The target is a DUF3718 domain-containing protein from an Aeromonadales bacterium.

Target sequence: MKVLKVVFLTTFLITLTTAKVEAADEAQRLISSLCDYAKGDNRSSMRKKLKQAHLKLRRIYGGVKCGPKEGFSGGSLLRISTYFGAFASAKYITQLIGGKAVGKPEKDGQTILQWTQALAASDPSKAEQLKPFIELYQSKAE

Starting minibinder sequence: NDEEDEEDVLYAYALAEILFSNFMEDARASSGGSESAEDELELMANMLELMLDFLRERRRRRRRAA

Backbone model:
Amino acid sequence: MKVLKVVFLTTFLITLTTAKVEAADEAQRLISSLCDYAKGDNRSSMRKKLKQAHLKLRRIYGGVKCGPKEGFSGGSLLRISTYFGAFASAKYITQLIGGKAVGKPEKDGQTILQWTQALAASDPSKAEQLKPFIELYQSKAE
Amino acid sequence: NDEEDEEDVLYAYALAEILFSNFMEDARASSGGSESAEDELELMANMLELMLDFLRERRRRRRRAA
């Protein structure tokens, strides 16, 4: 009786632990996919992934953070889109999240507009490609 | 079925943990560490609503597929 209870409890706990690891991995894959689509200017795949997952970007945007990649130090979906010149993704994201979210400062205290302007000033090689992004973010802040 | 519902709940919980942690980190950083209780409650309510919407829609899809 005691041995059977221990085996059952141990098997149950192992099953719960495995399912939790699989769920966390799947959730992290969702977030990584959104980041990859934003980076790659892939609006259609981002839309499909959000629809598949039944998620509204407006509700999750502030919680989605992308890791460092290829000179980008990490940050929001708008930051990764901006850094890699992904204008269609950036425009789509601003349409989904609205001006209030676009105007919100991120972890470093900068809005996406402030951050983009700082990037253009600190990296002249990106200054020209960032003009449409600055215009976009200015229009949404108004 | 019950197994699919449990998997959906675990997924929703895992996703909510990731999103909520990042929400709170940003909120604390942008307010200079001065976060009002109302702002924290609003973030929690948004995450709970997201979890409920997600679970309701997954059940709706499963009913249609059955």
């Amino acid at each position: 009786m005691k041995v059977l209870k221990v085996v059952f409890l141990t098997t149950f706990l192992i099953t719960l632990t495995t399912a939790k690891v699989e769920a966390a991995d799947e959730a992290q894959r969702l977030i990584s996919s959104l980041c990859d689509y934003a980076k790659g200017d892939n609006r259609s795949s981002m839309r499909k992934k959000l629809k598949q997952a039944h998620l509204k970007l407006r509700r999750i945007y502030g919680g989605v953070k992308c890791g460092p990649k290829e000179g980008f130090s990490g940050g929001s979906l708008l930051r990764i889109s901006t850094y890699f010149g992904a204008f269609a993704s950036a425009k789509y994201i601003t349409q989904l999240i609205g001006g209030k979210a676009v105007g919100k400062p991120e972890k470093d205290g900068q809005t996406i507009l402030q951050w983009t302007q700082a990037l253009a000033a600190s990296d002249p090689s990106k200054a020209e490609q960032l003009k449409p992004f600055i215009e976009l973010y200015q229009s949404k802040a108004e | 079925n019950d197994e699919e519902d449990e998997e959906d709940v675990l997924y929703a919980y895992a996703l909510a943990e990731i999103l909520f942690s990042n929400f709170m980190e940003d909120a604390r950083a942008s307010s200079g560490g001065s976060e009002s209780a109302e702002d924290e409650l609003e973030l929690m309510a948004n995450m709970l609503e997201l979890m409920l919407d997600f679970l309701r829609e997954r059940r709706r899809r499963r009913r249609r597929a059955a």

All structures and binding outcomes here are computed predictions, not laboratory measurements.

How would F23L/E25L/D26T change the starting binder's interaction with the target?

Result: It is predicted to weaken it, so the starting design remains the reference. In the binder's first helix, Phe23 rests on target Ile60, Gly62 and Gly63, while Glu25 and Asp26 form salt bridges with target Lys107 and Lys65. The variant cannot be placed reliably. Shrinking the aromatic side chain while removing both charges plausibly costs too much, though the effects cannot be separated.

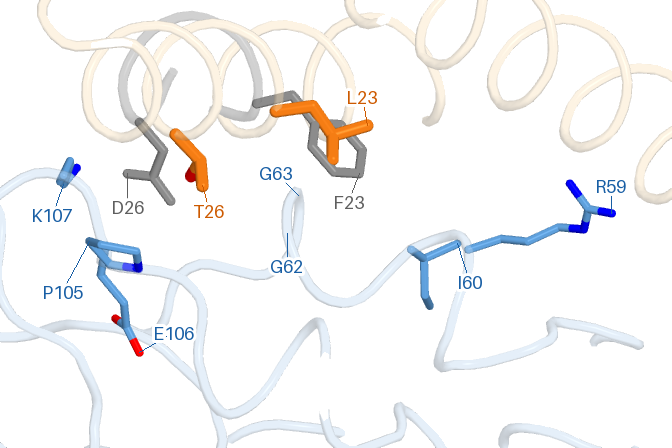
D26T and F23L near target Ile60, Gly62, Gly63 and Lys107, with old side chains gray, new ones orange and target residues blue. Dashes in these pictures mark polar contacts in a single prediction; the description keeps to bonds found in a majority of the models.

What is the call on R61Q: keep, cut, or indifferent?

Result: Keep; predicted binding improves, and this variant becomes the reference. Arg61, in the binder's second helix, hydrogen-bonds to target His54 and the backbone of target Gln52. The shorter, neutral Gln61 retains only the His54 interaction. Binder Leu19 and Phe54 also lose touch with target Val64 and Ala53, respectively, so the contacts do not explain the gain.

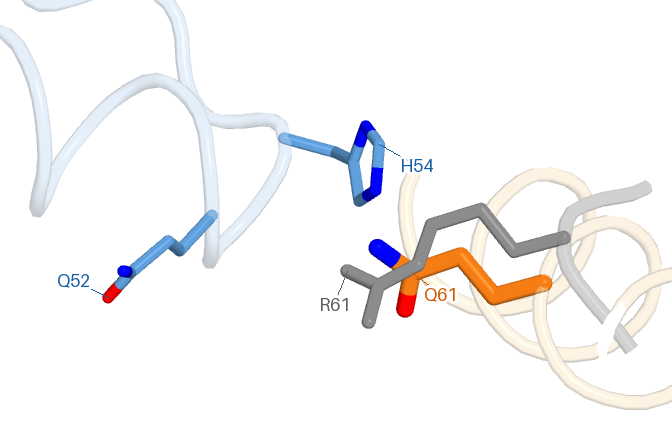
R61Q beside target Gln52 and His54.

Does the L10R/L50T/Q61R variant bind less or more avidly than the reference?

Result: About equally avidly, by prediction, so it is not adopted. Binder Arg10 lies against target Ala19 as leucine did. Thr50 only grazes target Arg59 and Ile60, where leucine packed, and Arg61 trades target His54 for the Gln52 backbone. These changes may be individually minor or may offset one another.

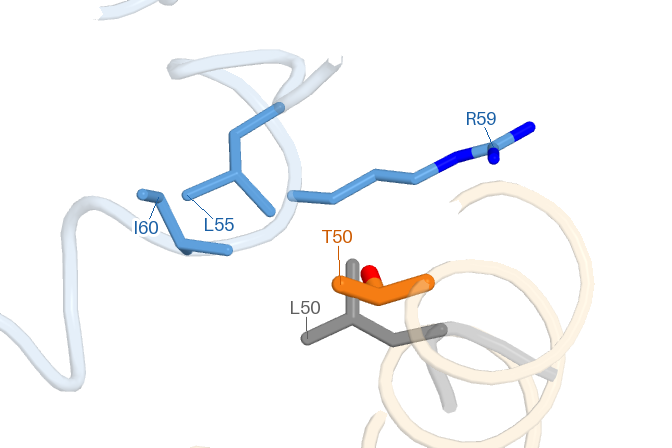
L50T beside target Leu55, Arg59 and Ile60.

Does N46D sacrifice binding strength?

Result: No, predicted strength is preserved, and the reference stands. Asn46, in the binder's second helix, has no consistent partner. Aspartate could complement target Arg59 in charge, but it merely brushes that residue, apparently too little to matter.

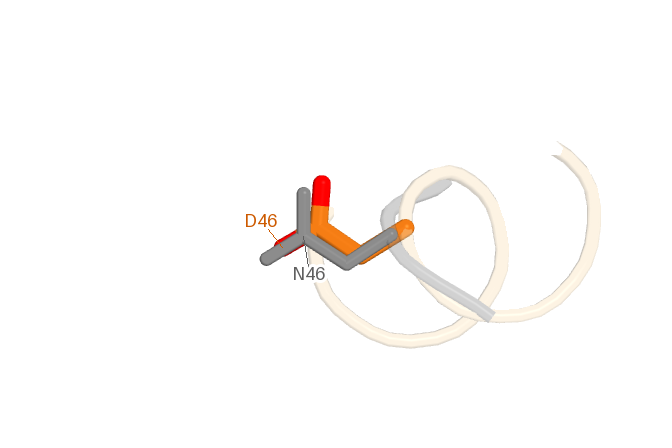
N46D, with no target residue close enough to be drawn.

How would R58L change the interaction?

Result: It is expected to weaken it, and the substitution is dropped. Binder Arg58, in the second helix, only skims target Glu26, yet the leucine variant has no dependable bound arrangement. Losing a positive charge near that acid may matter, but so faint a contact is an incomplete explanation.

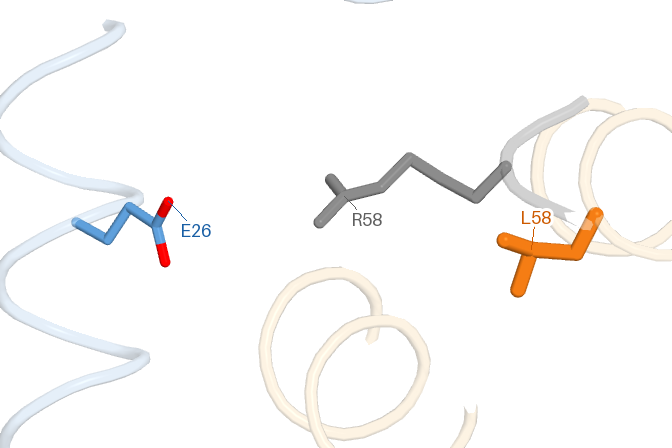
R58L near target Glu26.

Should Y11W/N22E be kept, cut, or met with indifference?

Result: Cut; predicted binding worsens greatly, with no trustworthy placement. In the binder's first helix, Tyr11 lies on target Glu26 and Ala27, and Asn22 hydrogen-bonds to the backbone of target Gly63. Tryptophan may be too bulky, and glutamate cannot donate a hydrogen bond as an amide can. Either could be responsible.

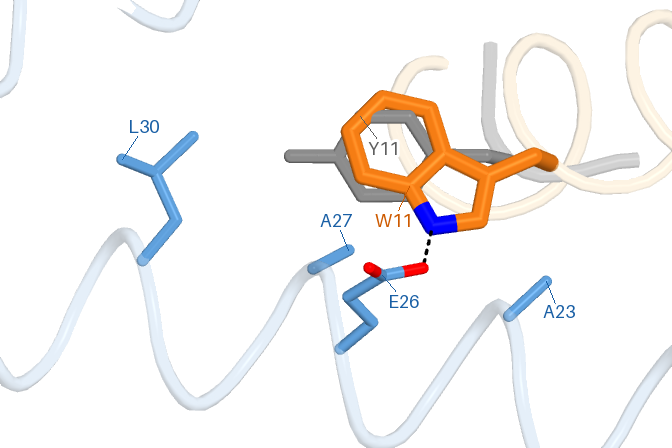
Y11W beside target Ala23, Glu26, Ala27 and Leu30.

Would L10F/L19K/L50M bind less or more avidly than the reference?

Result: Far less avidly, in the model, and it is discarded. Binder Leu10 contacts target Ala19, Leu19 contacts target Ile60 and Gly63, and Leu50 contacts target Arg59 and Ile60. The variant's position is uncertain. Lysine at the nonpolar site of Leu19 is a reasonable suspect, since burying a charge is costly, but it is not tested alone.

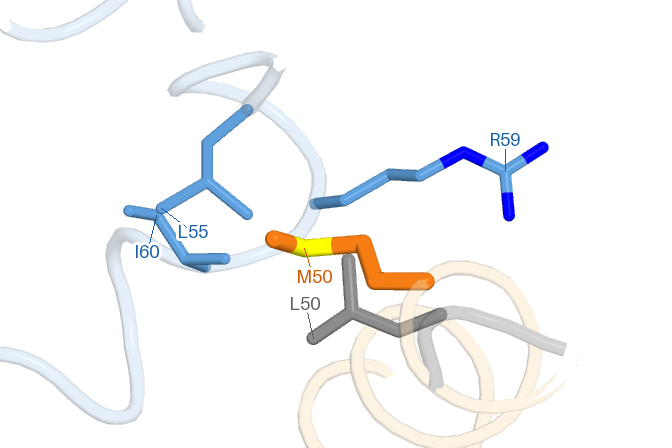
L50M near target Leu55, Arg59 and Ile60, with the variant overlaid on the earlier design's pose.

Does A14L/L19V/F23W give up binding strength?

Result: Yes, a great deal of predicted strength is lost, and the reference is unchanged. Binder Ala14 sits against target Ala23 and Ala24, while Leu19 and Phe23 cover the target's Ile60 and Gly63. No convincing complex emerges. All three replacements are hydrophobic, which suggests that shape matters: leucine and tryptophan may crowd the surface, while valine may fall short of it.

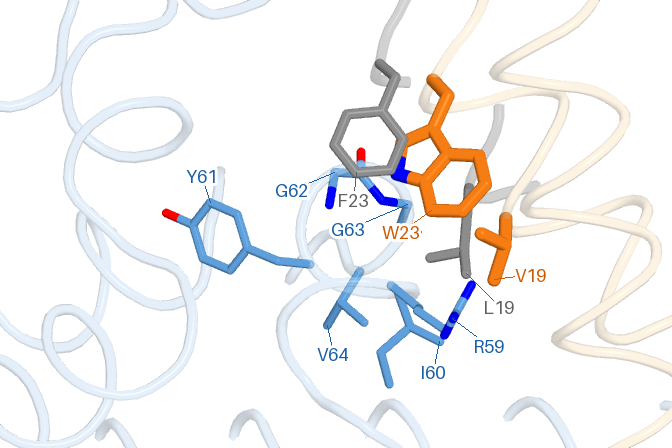
F23W and L19V along the target stretch from Arg59 to Val64.

What would I18Y/S30W do to the interaction?

Result: It likely would not change predicted binding, and neither substitution is retained. Binder Ile18 touches target Ala27, whereas Tyr18 reaches target Gln28 and Ile31 and hydrogen-bonds to the Lys65 backbone. Binder Trp30 settles on target Pro105 and Gly109, in a loop that serine hardly reached. Binder Leu15, however, loses target Ile31. Both sites seem to have room for large rings, without a net benefit.

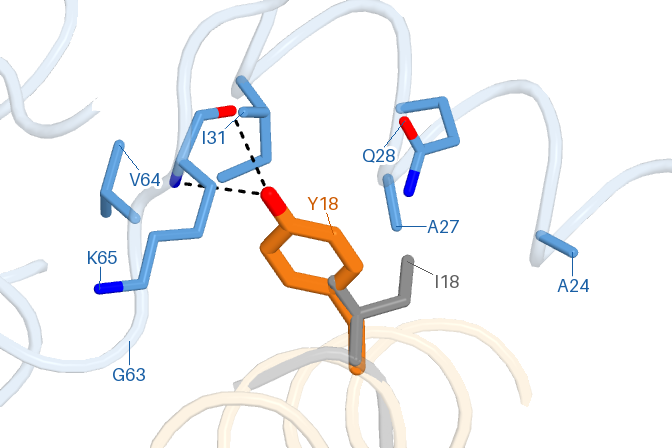
I18Y among target Ala27, Gln28, Ile31 and Lys65.

What is the verdict on A14V/L19F: keep, cut, or indifferent?

Result: Cut; computed binding worsens sharply, and the variant finds no reliable position. Valine adds branching where binder Ala14 meets target Ala23 and Ala24. Phenylalanine puts a rigid ring where Leu19 meets target Ile60 and Gly63. Crowding at either site could hold the binder's first helix off the target.

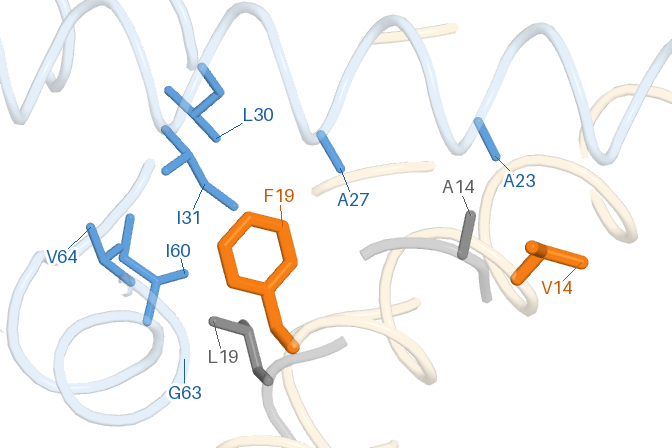
L19F and A14V near target Ala23, Ala27, Ile31, Ile60 and Gly63.

Is the S30R variant a less or more avid binder than the reference?

Result: It is predicted to be about equally avid and is set aside. Binder Ser30 lightly touches target Pro105 and Glu106. Arginine, despite its length and charge, only brushes Pro105 and forms no salt bridge with Glu106, which fits the flat outcome.

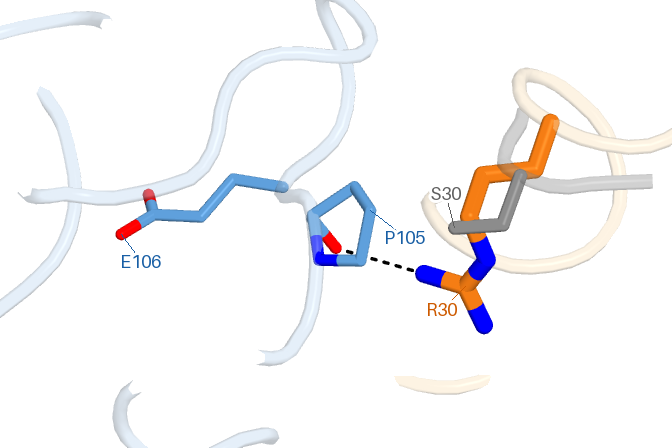
S30R beside target Pro105 and Glu106.

Does S30R/L43F/N46D sacrifice binding strength?

Result: No, predicted strength improves, and this variant becomes the reference. Binder Arg30 now hydrogen-bonds to the backbone of target Pro105. In the second helix, two positions that lacked steady partners engage: Phe43 with target Gly62, and Asp46 with target Arg59. Binder Asp39 gains a salt bridge to target Lys104, Met47 reaches target Ile60 and Leu19 regains target Val64, while Phe23 and Leu50 both leave Ile60.

Glycine leaves the backbone exposed, which can suit a flat ring. Since S30R and N46D are each neutral alone, the gain probably needs Phe43, but it may depend on the combination.

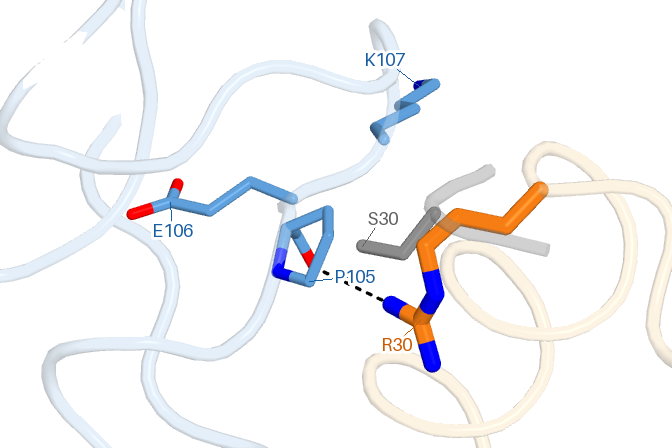
S30R near target Pro105, Glu106 and Lys107, with the earlier binder overlaid on the variant's pose.

How would I18S/F43I/D53N alter the interaction?

Result: It is predicted to weaken it severely, and the variant is rejected. Binder Ile18 packs against target Ile31, Phe43 covers target Gly62, and Asp53 pairs with target Arg59. The substitutions remove nonpolar bulk, a ring and a charge, respectively, and the bound arrangement becomes uncertain. Any of these losses could contribute.

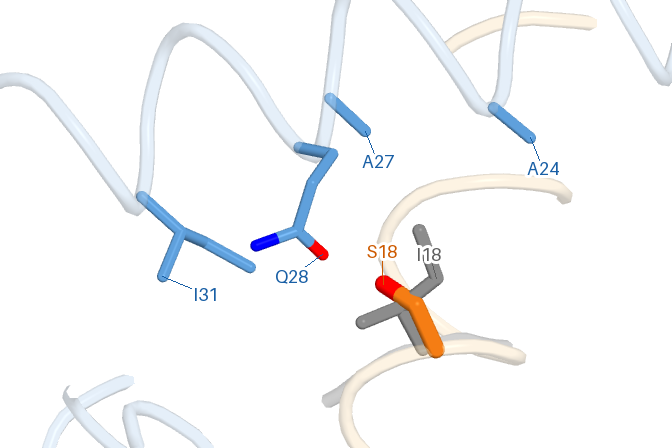
I18S near target Ala24, Ala27, Gln28 and Ile31.

Keep, cut, or indifferent on E17K/F43E?

Result: Cut; modelled binding is much worse. Binder Glu17 only grazes target Lys20, and Phe43 rests on target Gly62; neither replacement holds a steady contact. Binder Asp39, Asp46 and Met47 lose their partners, and Arg30 sits near the like-charged target Lys104, although Leu50 regains target Arg59 and Ile60. This largely undoes the second helix's recent gains, suggesting that Phe43 supports them, though the charge reversal at 17 may also hurt.

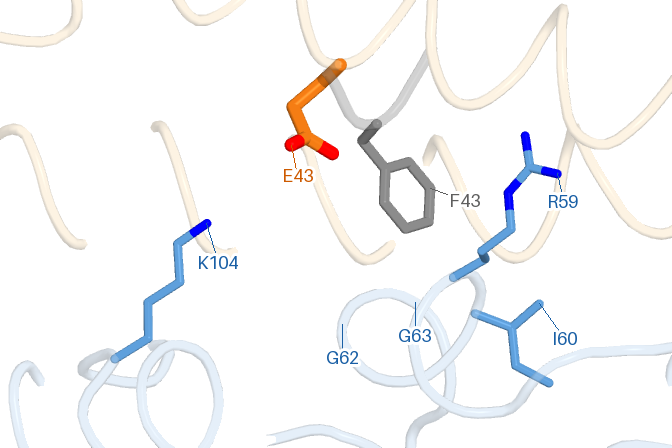
F43E near target Arg59, Ile60, Gly62, Gly63 and Lys104.

Does E6A/L50T bind less or more avidly than the reference?

Result: Far more avidly, by prediction, making it the new reference. Binder position 6 has no steady target contact as glutamate or alanine. Leu50 packs against target Leu55, whereas the smaller Thr50 only skims Leu55, Arg59 and Ile60. Binder Phe54 gains contact with target His54.

These contacts hardly explain so large a gain. Threonine may let the second helix settle differently, or alanine may steady the first helix. Neither is tested alone, and L50T brought no gain in its earlier combination.

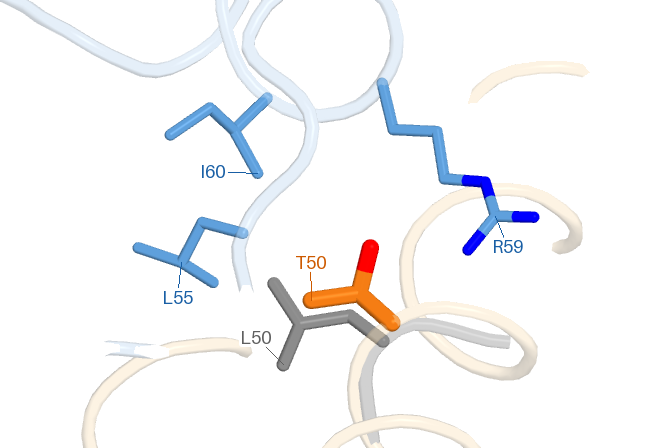
L50T beside target Leu55, Arg59 and Ile60.

Does Y11M/E57L cost binding strength?

Result: Yes, predicted strength is sacrificed, so the reference holds. Binder Met11 keeps tyrosine's partners, target Glu26 and Ala27, and Leu57 still touches target His54 as glutamate did. Binder Leu10 gains packing on target Ala19, but Phe54 loses His54. The similar contacts leave the cause unclear; tyrosine's shape or glutamate's polarity may suit these sites better.

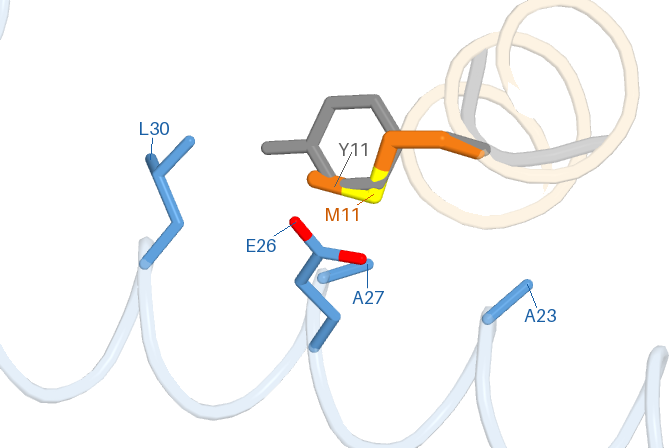
Y11M beside target Ala23, Glu26, Ala27 and Leu30.

How would L10R/Q61R affect the interaction?

Result: It likely would not change predicted binding, and it is not carried forward. Binder Arg10 packs on target Ala19, which leucine only brushed. Arg61 swaps glutamine's hydrogen bond to target His54 for one to the Gln52 backbone, and binder Phe54 loses His54. The Phe54 contact thus seems dispensable, and glutamine's earlier advantage may depend on context.

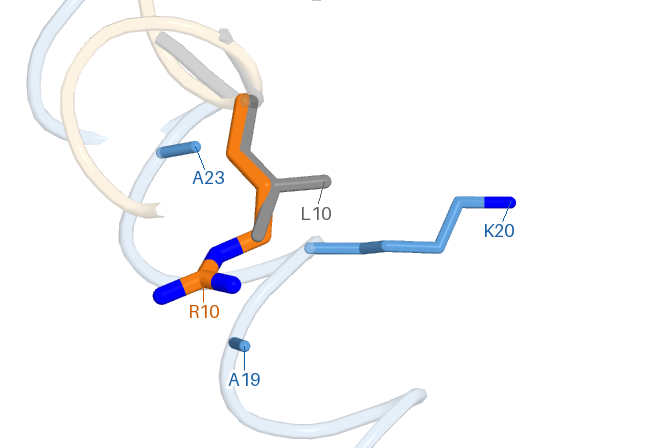
L10R near target Ala19, Lys20 and Ala23.

What is the call on E7R: keep, cut, or indifferent?

Result: Indifferent; predicted binding is flat, and Glu7 stays. Neither side chain, early in the binder's first helix, makes steady contact with the target, which probably explains why reversing the charge matters so little.

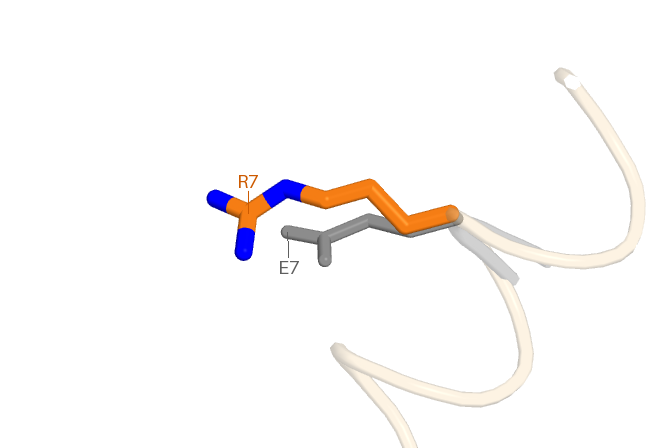
E7R, with no target residue near enough to be drawn.

Would E25I/D46L bind less or more avidly than the reference?

Result: About equally avidly, in the model, so the reference stays. Binder Ile25 gives up glutamate's salt bridge with target Lys107, while Leu46 packs on target Arg59 as aspartate did. Unless the effects cancel, neither acid appears essential. Arginine's long hydrocarbon stem can accommodate a nonpolar neighbour.

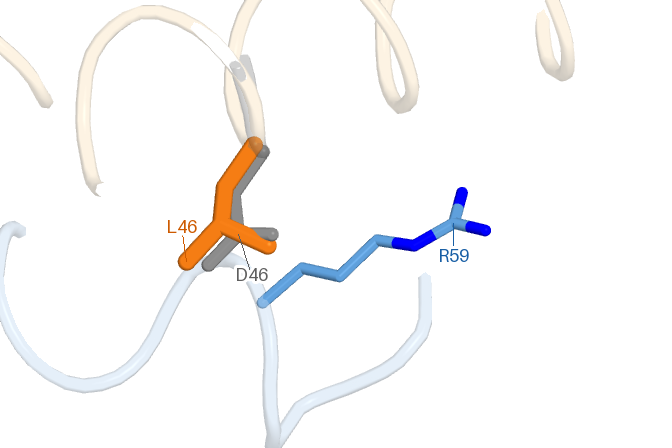
D46L beside target Arg59.

The best design overall carries E6A/S30R/L43F/N46D/L50T/R61Q. It is predicted to bind far better than the starting binder, with a confidently modelled interface.

Final sequence: NDEEDAEDVLYAYALAEILFSNFMEDARARSGGSESAEDELEFMADMLETMLDFLRERRRQRRRAA

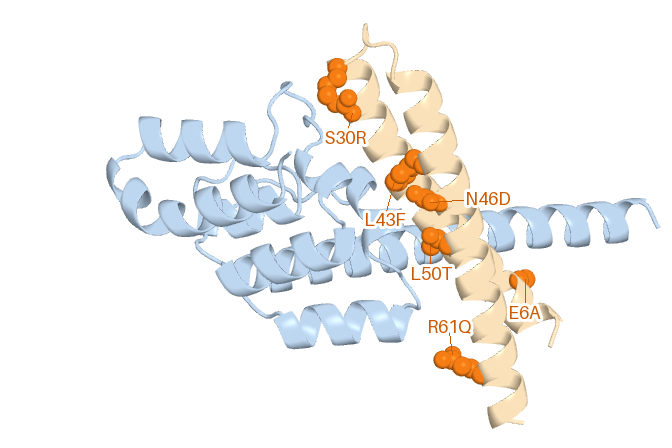
The whole final complex, with the target pale blue, the binder pale orange and side chains that differ from the start as orange spheres.

The predictions favor a closely fitted nonpolar core on the binder's first helix: Tyr11 on target Glu26 and Ala27, a small Ala14 against target Ala23 and Ala24, and Leu15, Ile18 and Leu19 around target Ile31. The target's Gly62 and Gly63 appear to suit the rings of binder Phe23 and Phe43 and a backbone hydrogen bond from Asn22.

Around this core, the favored design meets the target's positive charges with acids: Asp26 for Lys65, Asp39 for Lys104, Glu42 for Lys100, and Glu49 and Asp53 for Arg59. Binder Arg30 bonds to the target's Pro105 backbone, and polar Glu57 and Gln61 meet target His54. Ala6 and Thr50 are favored as a pair, while binder positions 7, 10, 25 and 46 seem more forgiving.

The predictions argue against replacing binder Arg58 with leucine. They also disfavor enlarging Ala14, replacing Tyr11, Leu19, Asn22, Phe23 or Phe43, and making position 18 small and polar, although these warnings all come from combined substitutions. Fit appears to count for more than added bulk or extra contacts.